The binder, a nanobody, covers a surface of helices and adjoining loops on a DUF1104 domain-containing protein from Campylobacterales. Every structure and effect described here comes from computation, not experiment.

Target sequence: MKKKIILFFLITSFVFAKVDYSEMSTQELIAIMGYVKDKNKKQFVRELNSRTSTMSEKEKQNYKNNLPKLNK

Starting nanobody: QVQLVESGGGPVEAGGSLRLSCAASGRNVRNFAMAWFRQAPGKEREFLSVLFASGIALSIADSVKGRFTMSRDPAKITVYLQMNGLKPEDTAVYYCAALGSNNLPGFPLPEKYDDWGQGTQVTVSS

Co-folded model of the target and the binder:
């Protein structure tokens, strides 16, 4: 009986852990502005923008300070 | 106040692995962001990784290129730094530090951290 030995391919699954930004607090989202990888920027900006209407005054201040970092 | 104690350092051969632990205690310790820094001889402290209270981690130090992974236990009171593929240039004192929510935007800056461990020495021989 022959066994078919099929595949020893290392699936180099870089399992890029999906970051669920909805689990982060608004303060945490603001803190990481500018540190998000390009592949995740669209998801990140969408979540961040959903928070802007409920930001505290301190959060708005920090958000504005970090806005220039988003274009990197 | 958050009390922090690092452990797990020591000598290791190049290419080897170590897991550092940081035992944290104090009021509201679960609400703090936790970070790892290192300081090699003659150099300034280098930010390695932060774990936010949400459980999301950032590891942005180019010098380690994804070789280091930060995690925590389910009770959120012990954090770990898994170090793989160690090189002689990874030789340093490794520090755990805690950051309050009011200082979160300063997470890469050591001067923004209020509470520090004493450090654990990692020495990588070639």
């Amino acid at each position: 009986m022959k066994k078919k030995i099929i595949l020893f391919f290392l699936i180099t699954s870089f399992v890029f852990a999906k970051v669920d930004y909805s689990e982060m607090s608004t303060q945490e989202l603001i803190a990481i502005m500018g540190y998000v990888k390009d592949k995740n920027k669209k998801q990140f900006v969408r979540e961040l923008n959903s928070r802007t209407s409920t930001m505290s005054e301190k959060e708005k201040q920090n958000y504005k300070n970090n806005l220039p970092k988003l274009n990197k | 106040q958050v009390q922090l104690v690092e452990s797990g350092g020591g000598p290791v051969e190049a290419g080897g692995s170590l897991r550092l632990s940081c035992a944290a205690s104090g009021r509201n310790v679960r609400n703090f962001a936790m970070a790892w820094f290192r300081q090699a001889p003659g150099k300034e402290r280098e930010f390695l990784s932060v774990l936010f209270a949400s459980g999301i981690a950032l590891s942005i130090a180019d010098s380690v290129k994804g070789r280091f992974t930060m995690s925590r236990d389910p009770a959120k009171i012990t954090v770990y730094l898994q170090m793989n593929g160690l090189k002689p240039e990874d030789t340093a004192v490794y520090y755990c530090a805690a950051l309050g929510s009011n200082n979160l935007p300063g997470f890469p800056l050591p001067e923004k951290y209020d509470d520090w461990g004493q450090g654990t020495q990692v020495t990588v021989s070639s």

Numbering is sequential along each chain, not by an antibody scheme. At the start, the binder's CDR2 lies against the target's V19, M24, E28 and I32, while CDR3 reaches Q27, E28, A31, I32, Y35 and N62. Each candidate is built on, and compared with, the best design so far, called the template.

## Candidate 1

Is binding lower or higher after S54R in CDR2 and F107L in CDR3? Far lower, the prediction says. S54 hydrogen-bonds to the target's E28 and touches M24, while F107 rests against A31, I32 and Y35. The candidate has no reliable placement, and either substitution could be responsible.

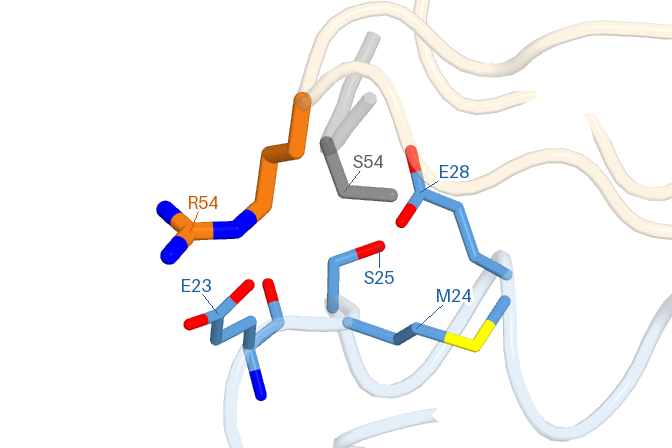
S54R laid onto the template's pose near the target's M24 and E28, with the old side chain gray, the new one orange and target residues blue. The close-ups each come from a single predicted structure, whose polar contacts are dashed; the text goes by what most predictions agree on, which may be fewer bonds.

## Candidate 2

Does A53L, in CDR2, enhance affinity, reduce it or leave it alone? It reduces predicted affinity. A53 hydrogen-bonds through its backbone to the target's E28. Leucine has the same backbone, yet the complex becomes uncertain, so the contacts leave the cause open.

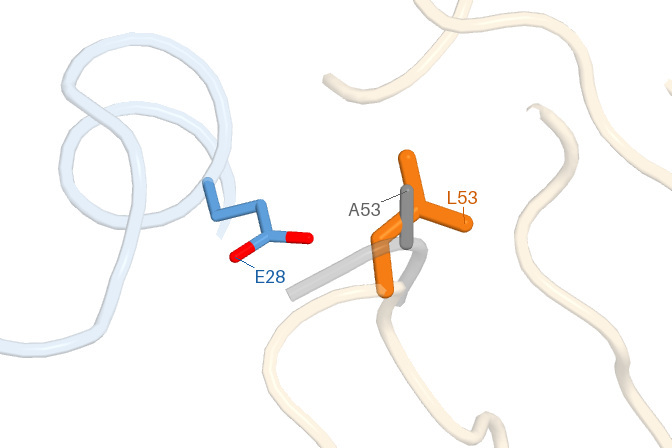
A53L beside the target's E28.

## Candidate 3

Does F32Y, in CDR1, hurt or help? Neither, in the model. Neither ring holds a lasting contact with the target, so the added hydroxyl presumably has no partner there. The binder's L58 gains contact with the target's Y35, but the template stays.

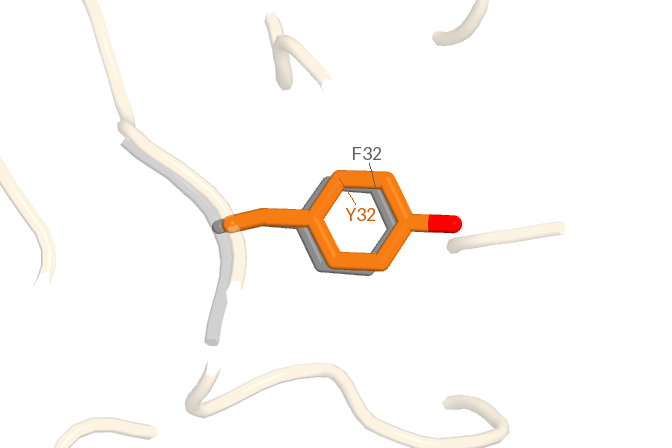
F32Y, with no target residue close enough to draw.

## Candidate 4

Is N102D, in CDR3, an upgrade? No, it is predicted to be a sideways move. Asparagine only grazes the target's K58, whereas aspartate forms a backbone hydrogen bond and a salt bridge with it. The cost of pulling charged groups away from water may cancel the gain.

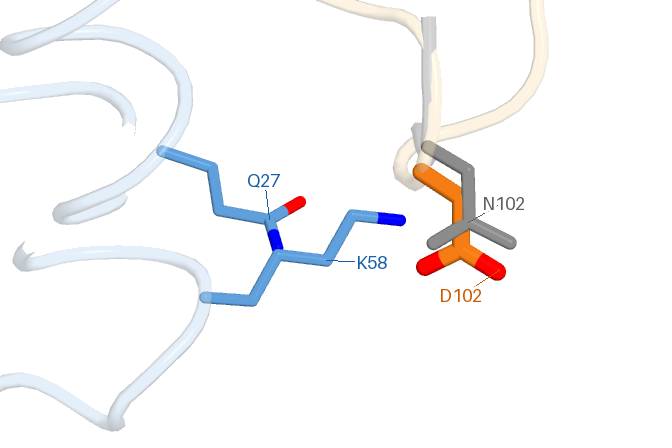
N102D near the target's Q27 and K58.

## Candidate 5

Would P108L, in CDR3, make a stronger or weaker binder? Weaker, the model suggests. Leucine leans on the target's Y35, which proline only brushes, but the binder shifts: its F52 loses the target's M24, and its F107 loses I32. Proline's rigidity may help position the loop.

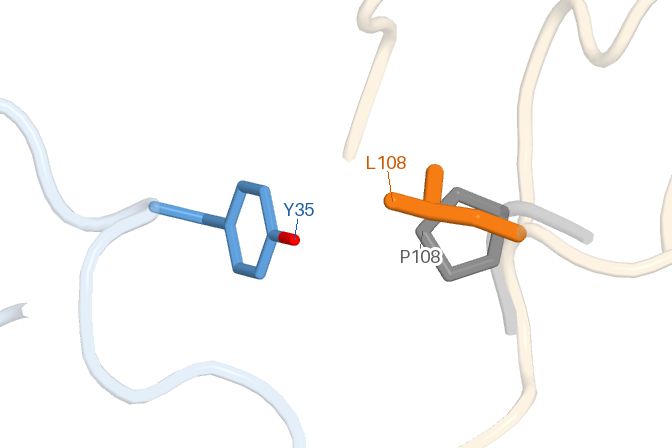
P108L beside the target's Y35.

## Candidate 6

Is binding lower or higher after F52Y in CDR2? Much lower, by prediction. F52 nestles against the target's M24, E28 and I32, and with tyrosine no dependable pose emerges. A single hydroxyl is the whole difference, suggesting that this largely greasy spot lacks room or a partner for it.

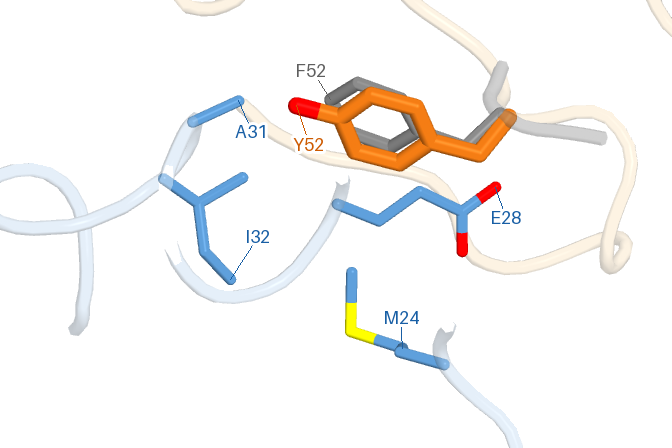
F52Y laid onto the template's pose among the target's M24, E28, A31 and I32.

## Candidate 7

What does L58F, in CDR2, do to affinity? It enhances computed affinity. Leucine touches the target's I32, while phenylalanine spans I32 and Y35, plausibly burying more hydrophobic surface. The binder's I56 also meets the target's E23, and the binder's D62 forms a salt bridge with K37. This becomes the template.

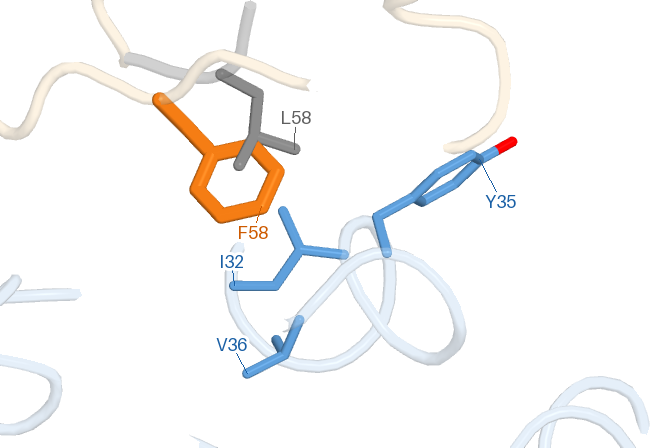
L58F near the target's I32, Y35 and V36.

## Candidate 8

Do I56Y in CDR2 and P105V in CDR3 hurt or help? Together they are predicted to help, and both are carried forward. Tyrosine trades the target's E23 for V19 and I32 while keeping M24. Valine settles against the target's A31 and N62, where proline only skims A31.

The binder's S54 gains contact with the target's M24, although F58 loses I32, P108 loses Y35 and the salt bridge to K37 goes. Better hydrophobic coverage may outweigh these losses, but neither substitution can be credited alone.

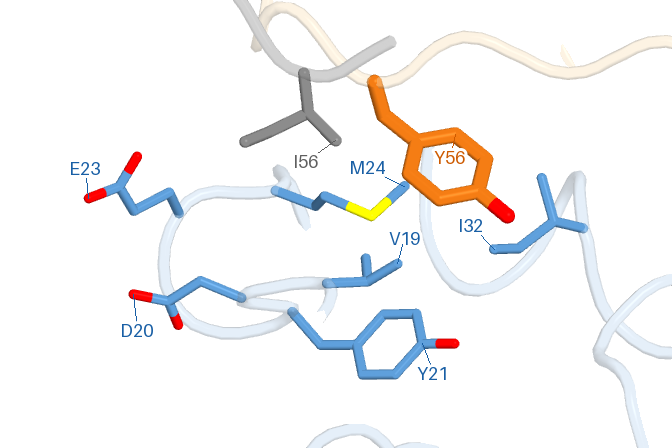
I56Y near the target's V19, E23, M24 and I32.

## Candidate 9

Are A53K and Y56A in CDR2, with N103S in CDR3, an upgrade? No, they are a steep predicted downgrade. Lysine keeps the backbone bond to the target's E28, and position 103 makes no stable contact either way. Alanine retains M24 but gives up V19 and I32, the pose moves, and the binder's S54 leaves M24. Losing the ring is a plausible, unisolated cause.

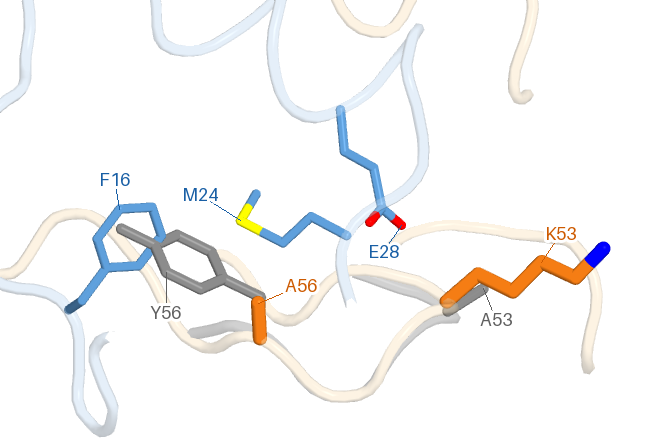
Y56A and A53K near the target's F16, M24 and E28, with the old binder laid onto the new pose.

## Candidate 10

Would Y56H and F58W in CDR2, with L104I in CDR3, bind more strongly or weakly? Far more weakly, the model indicates. Histidine keeps only the target's M24, tryptophan leaves Y35 for V19, Y21 and I32, and isoleucine keeps Q27 but exchanges E28 for A31. The binder shifts and its S54 loses M24. Tryptophan's new contacts evidently do not rescue the combination.

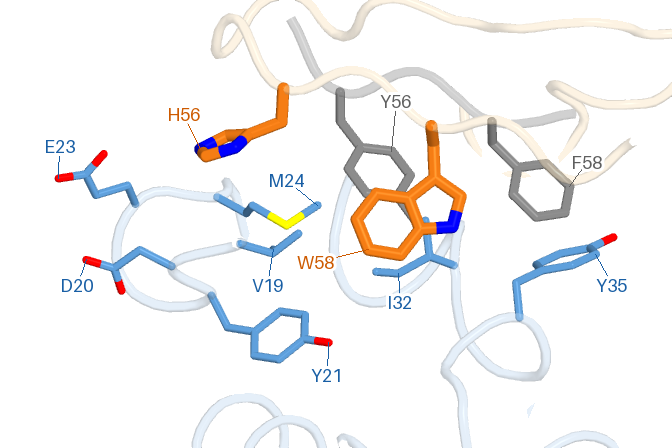
Y56H and F58W near the target's V19, Y21, M24, I32 and Y35.

## Candidate 11

Is binding lower or higher after Y56K in CDR2 and L104W in CDR3? The modelled binding is far lower. Lysine keeps the target's M24 and forms a salt bridge with E23, but abandons V19 and I32. Tryptophan touches Q27 and E28, as leucine does.

Elsewhere, the binder's F52 gains the target's A31, F58 regains I32 and D62 pairs with K37, while S54 loses M24 and V105 loses A31. Salt bridges may be poor compensation for lost hydrophobic cover, though tryptophan could share the blame.

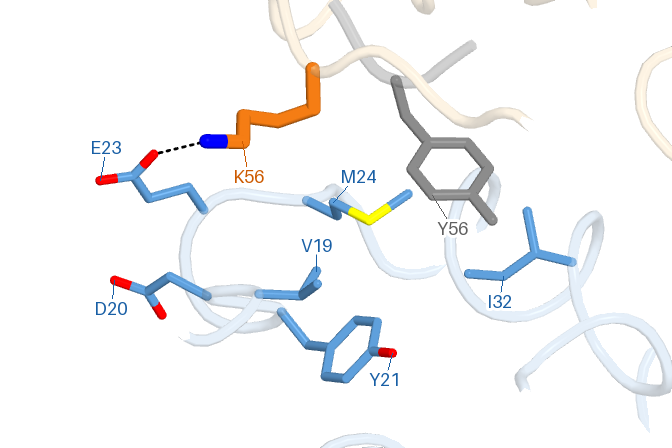
Y56K near the target's V19, E23, M24 and I32.

## Candidate 12

How do A53T, Y56G and F58M, all in CDR2, affect affinity? They sharply reduce predicted affinity. The template uses these positions to bond with the target's E28 and cover V19, M24, I32 and Y35. The candidate cannot be placed with confidence. Removing two rings may strip away too much support, but threonine's part is unknown.

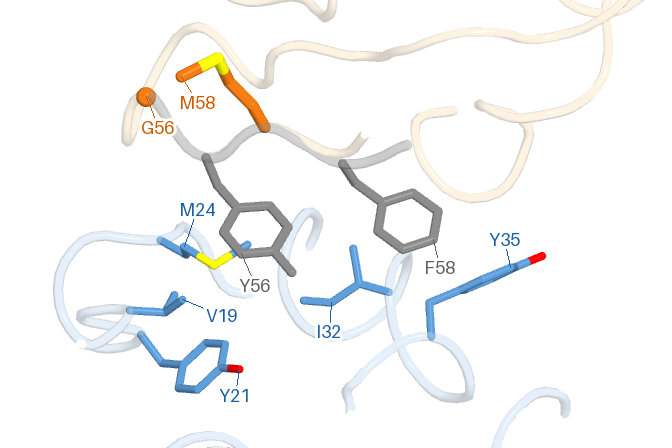
Y56G and F58M laid onto the template's pose near the target's V19, M24, I32 and Y35.

## Candidate 13

Do S54G in CDR2 and F107N in CDR3 hurt or help? They hurt predicted binding badly, leaving no trustworthy pose. Glycine lacks the hydroxyl that serine offers the target's E28, and polar asparagine replaces the ring lying against A31 and Y35. Either loss could matter.

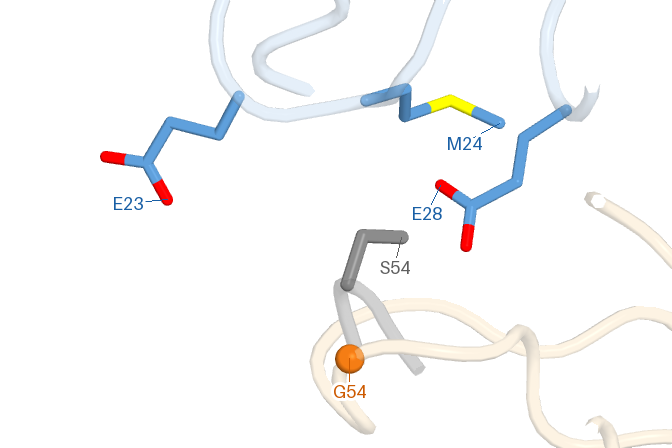
S54G laid onto the template's pose near the target's E23, M24 and E28.

## Candidate 14

Is F58L in CDR2, with G100P and S101P in CDR3, an upgrade? Yes, it is a computed upgrade and the new template. Leucine touches the target's Y35 as phenylalanine does, position 100 still has no lasting contact, and 101 still just brushes Q27. The binder's F52 loses the target's M24, and its K65 nears the similarly charged K37.

These contacts do not explain the gain. The prolines might stiffen CDR3 in a useful shape, but they are not tested apart from F58L.

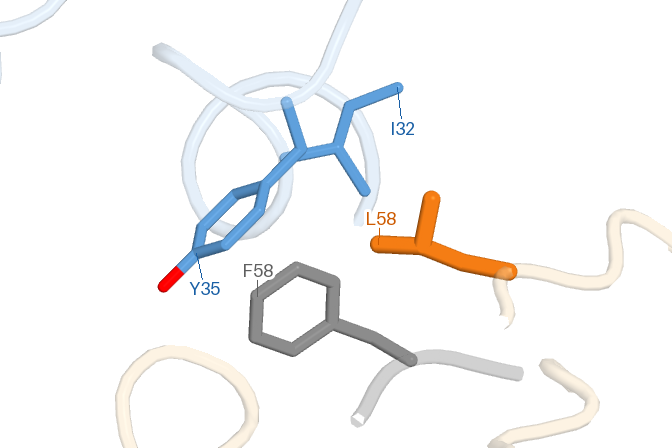
F58L beside the target's I32 and Y35.

## Candidate 15

Would F52G and S54F in CDR2, with P101R in CDR3, bind more strongly or weakly? Much more weakly, by prediction, and with no credible placement. Glycine removes the ring against the target's E28 and I32, phenylalanine removes serine's hydroxyl beside E28, and arginine replaces a proline that skims Q27. Their shares cannot be separated.

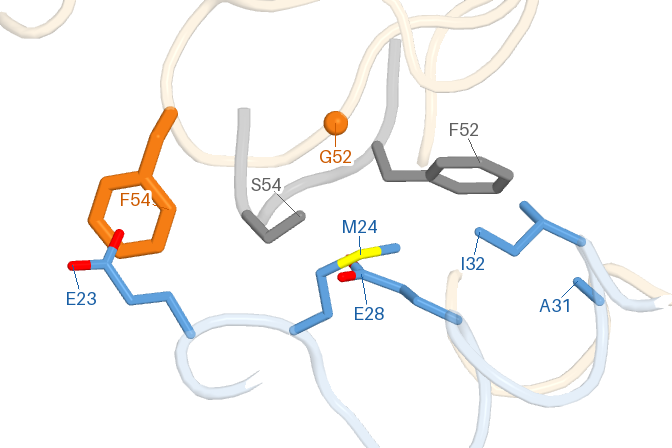
S54F and F52G laid onto the template's pose near the target's M24, E28, A31 and I32.

## Candidate 16

Is binding lower or higher after F32Y on this template? Neither; it is computed to be essentially the same. This CDR1 position again stays out of regular contact with the target, and the substitution is not kept.

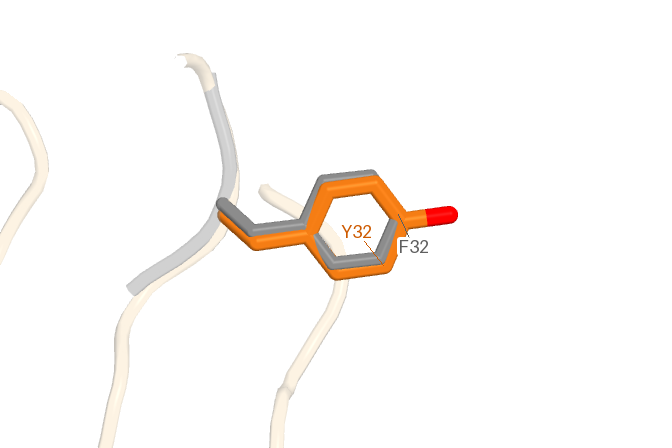
F32Y, with no target residue near enough to show.

## Candidate 17

What does N102D do to affinity on this template? It is neutral in the model and is not kept. Asparagine already makes the backbone hydrogen bond to the target's K58, and aspartate simply preserves it. The binder's K65 no longer sits near the target's K37, with no evident benefit.

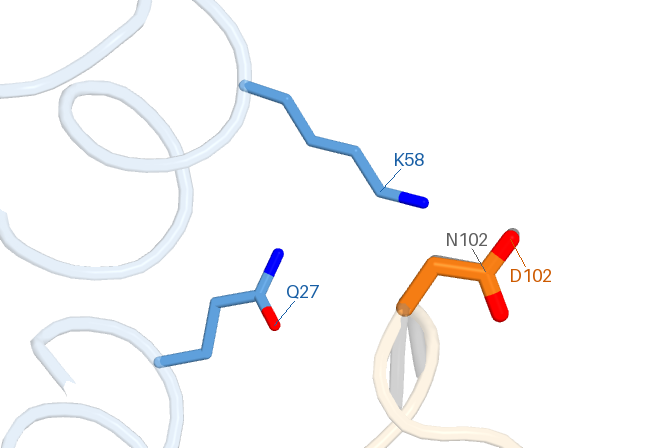
N102D near the target's Q27 and K58.

## What this target wants

The best design is candidate 14, which carries I56Y, G100P, S101P and P105V, with position 58 back at leucine. Its interface is confidently modelled, and its predicted binding is far better than the start's.

Final nanobody: QVQLVESGGGPVEAGGSLRLSCAASGRNVRNFAMAWFRQAPGKEREFLSVLFASGYALSIADSVKGRFTMSRDPAKITVYLQMNGLKPEDTAVYYCAALPPNNLVGFPLPEKYDDWGQGTQVTVSS

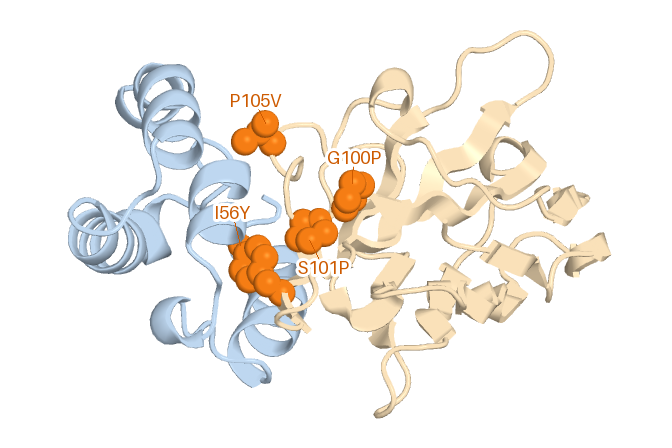
The final complex, with the target pale blue, the binder pale orange and side chains that differ from the start as orange spheres.

The predictions favor a hydrophobic face around hydrogen bonds to the target's E28. In the binder's CDR2, they favor phenylalanine at 52 against E28 and I32, alanine at 53 and serine at 54 bonding to E28, and tyrosine at 56 across V19, M24 and I32. Leucine or phenylalanine at 58, alongside framework I60, covers the target's Y35.

In CDR3, the favored design sets L104 against the target's Q27 and E28, V105 against A31 and N62, and F107 against A31 and Y35, with prolines at 100, 101 and 108. Support for many of these choices comes only from combined substitutions.

The predictions argue most directly against tyrosine at 52 and leucine at 53 or 108. Every combination that replaces S54, Y56 or F107 also fares far worse, while tyrosine at binder position 32 and aspartate at 102 bring no predicted gain.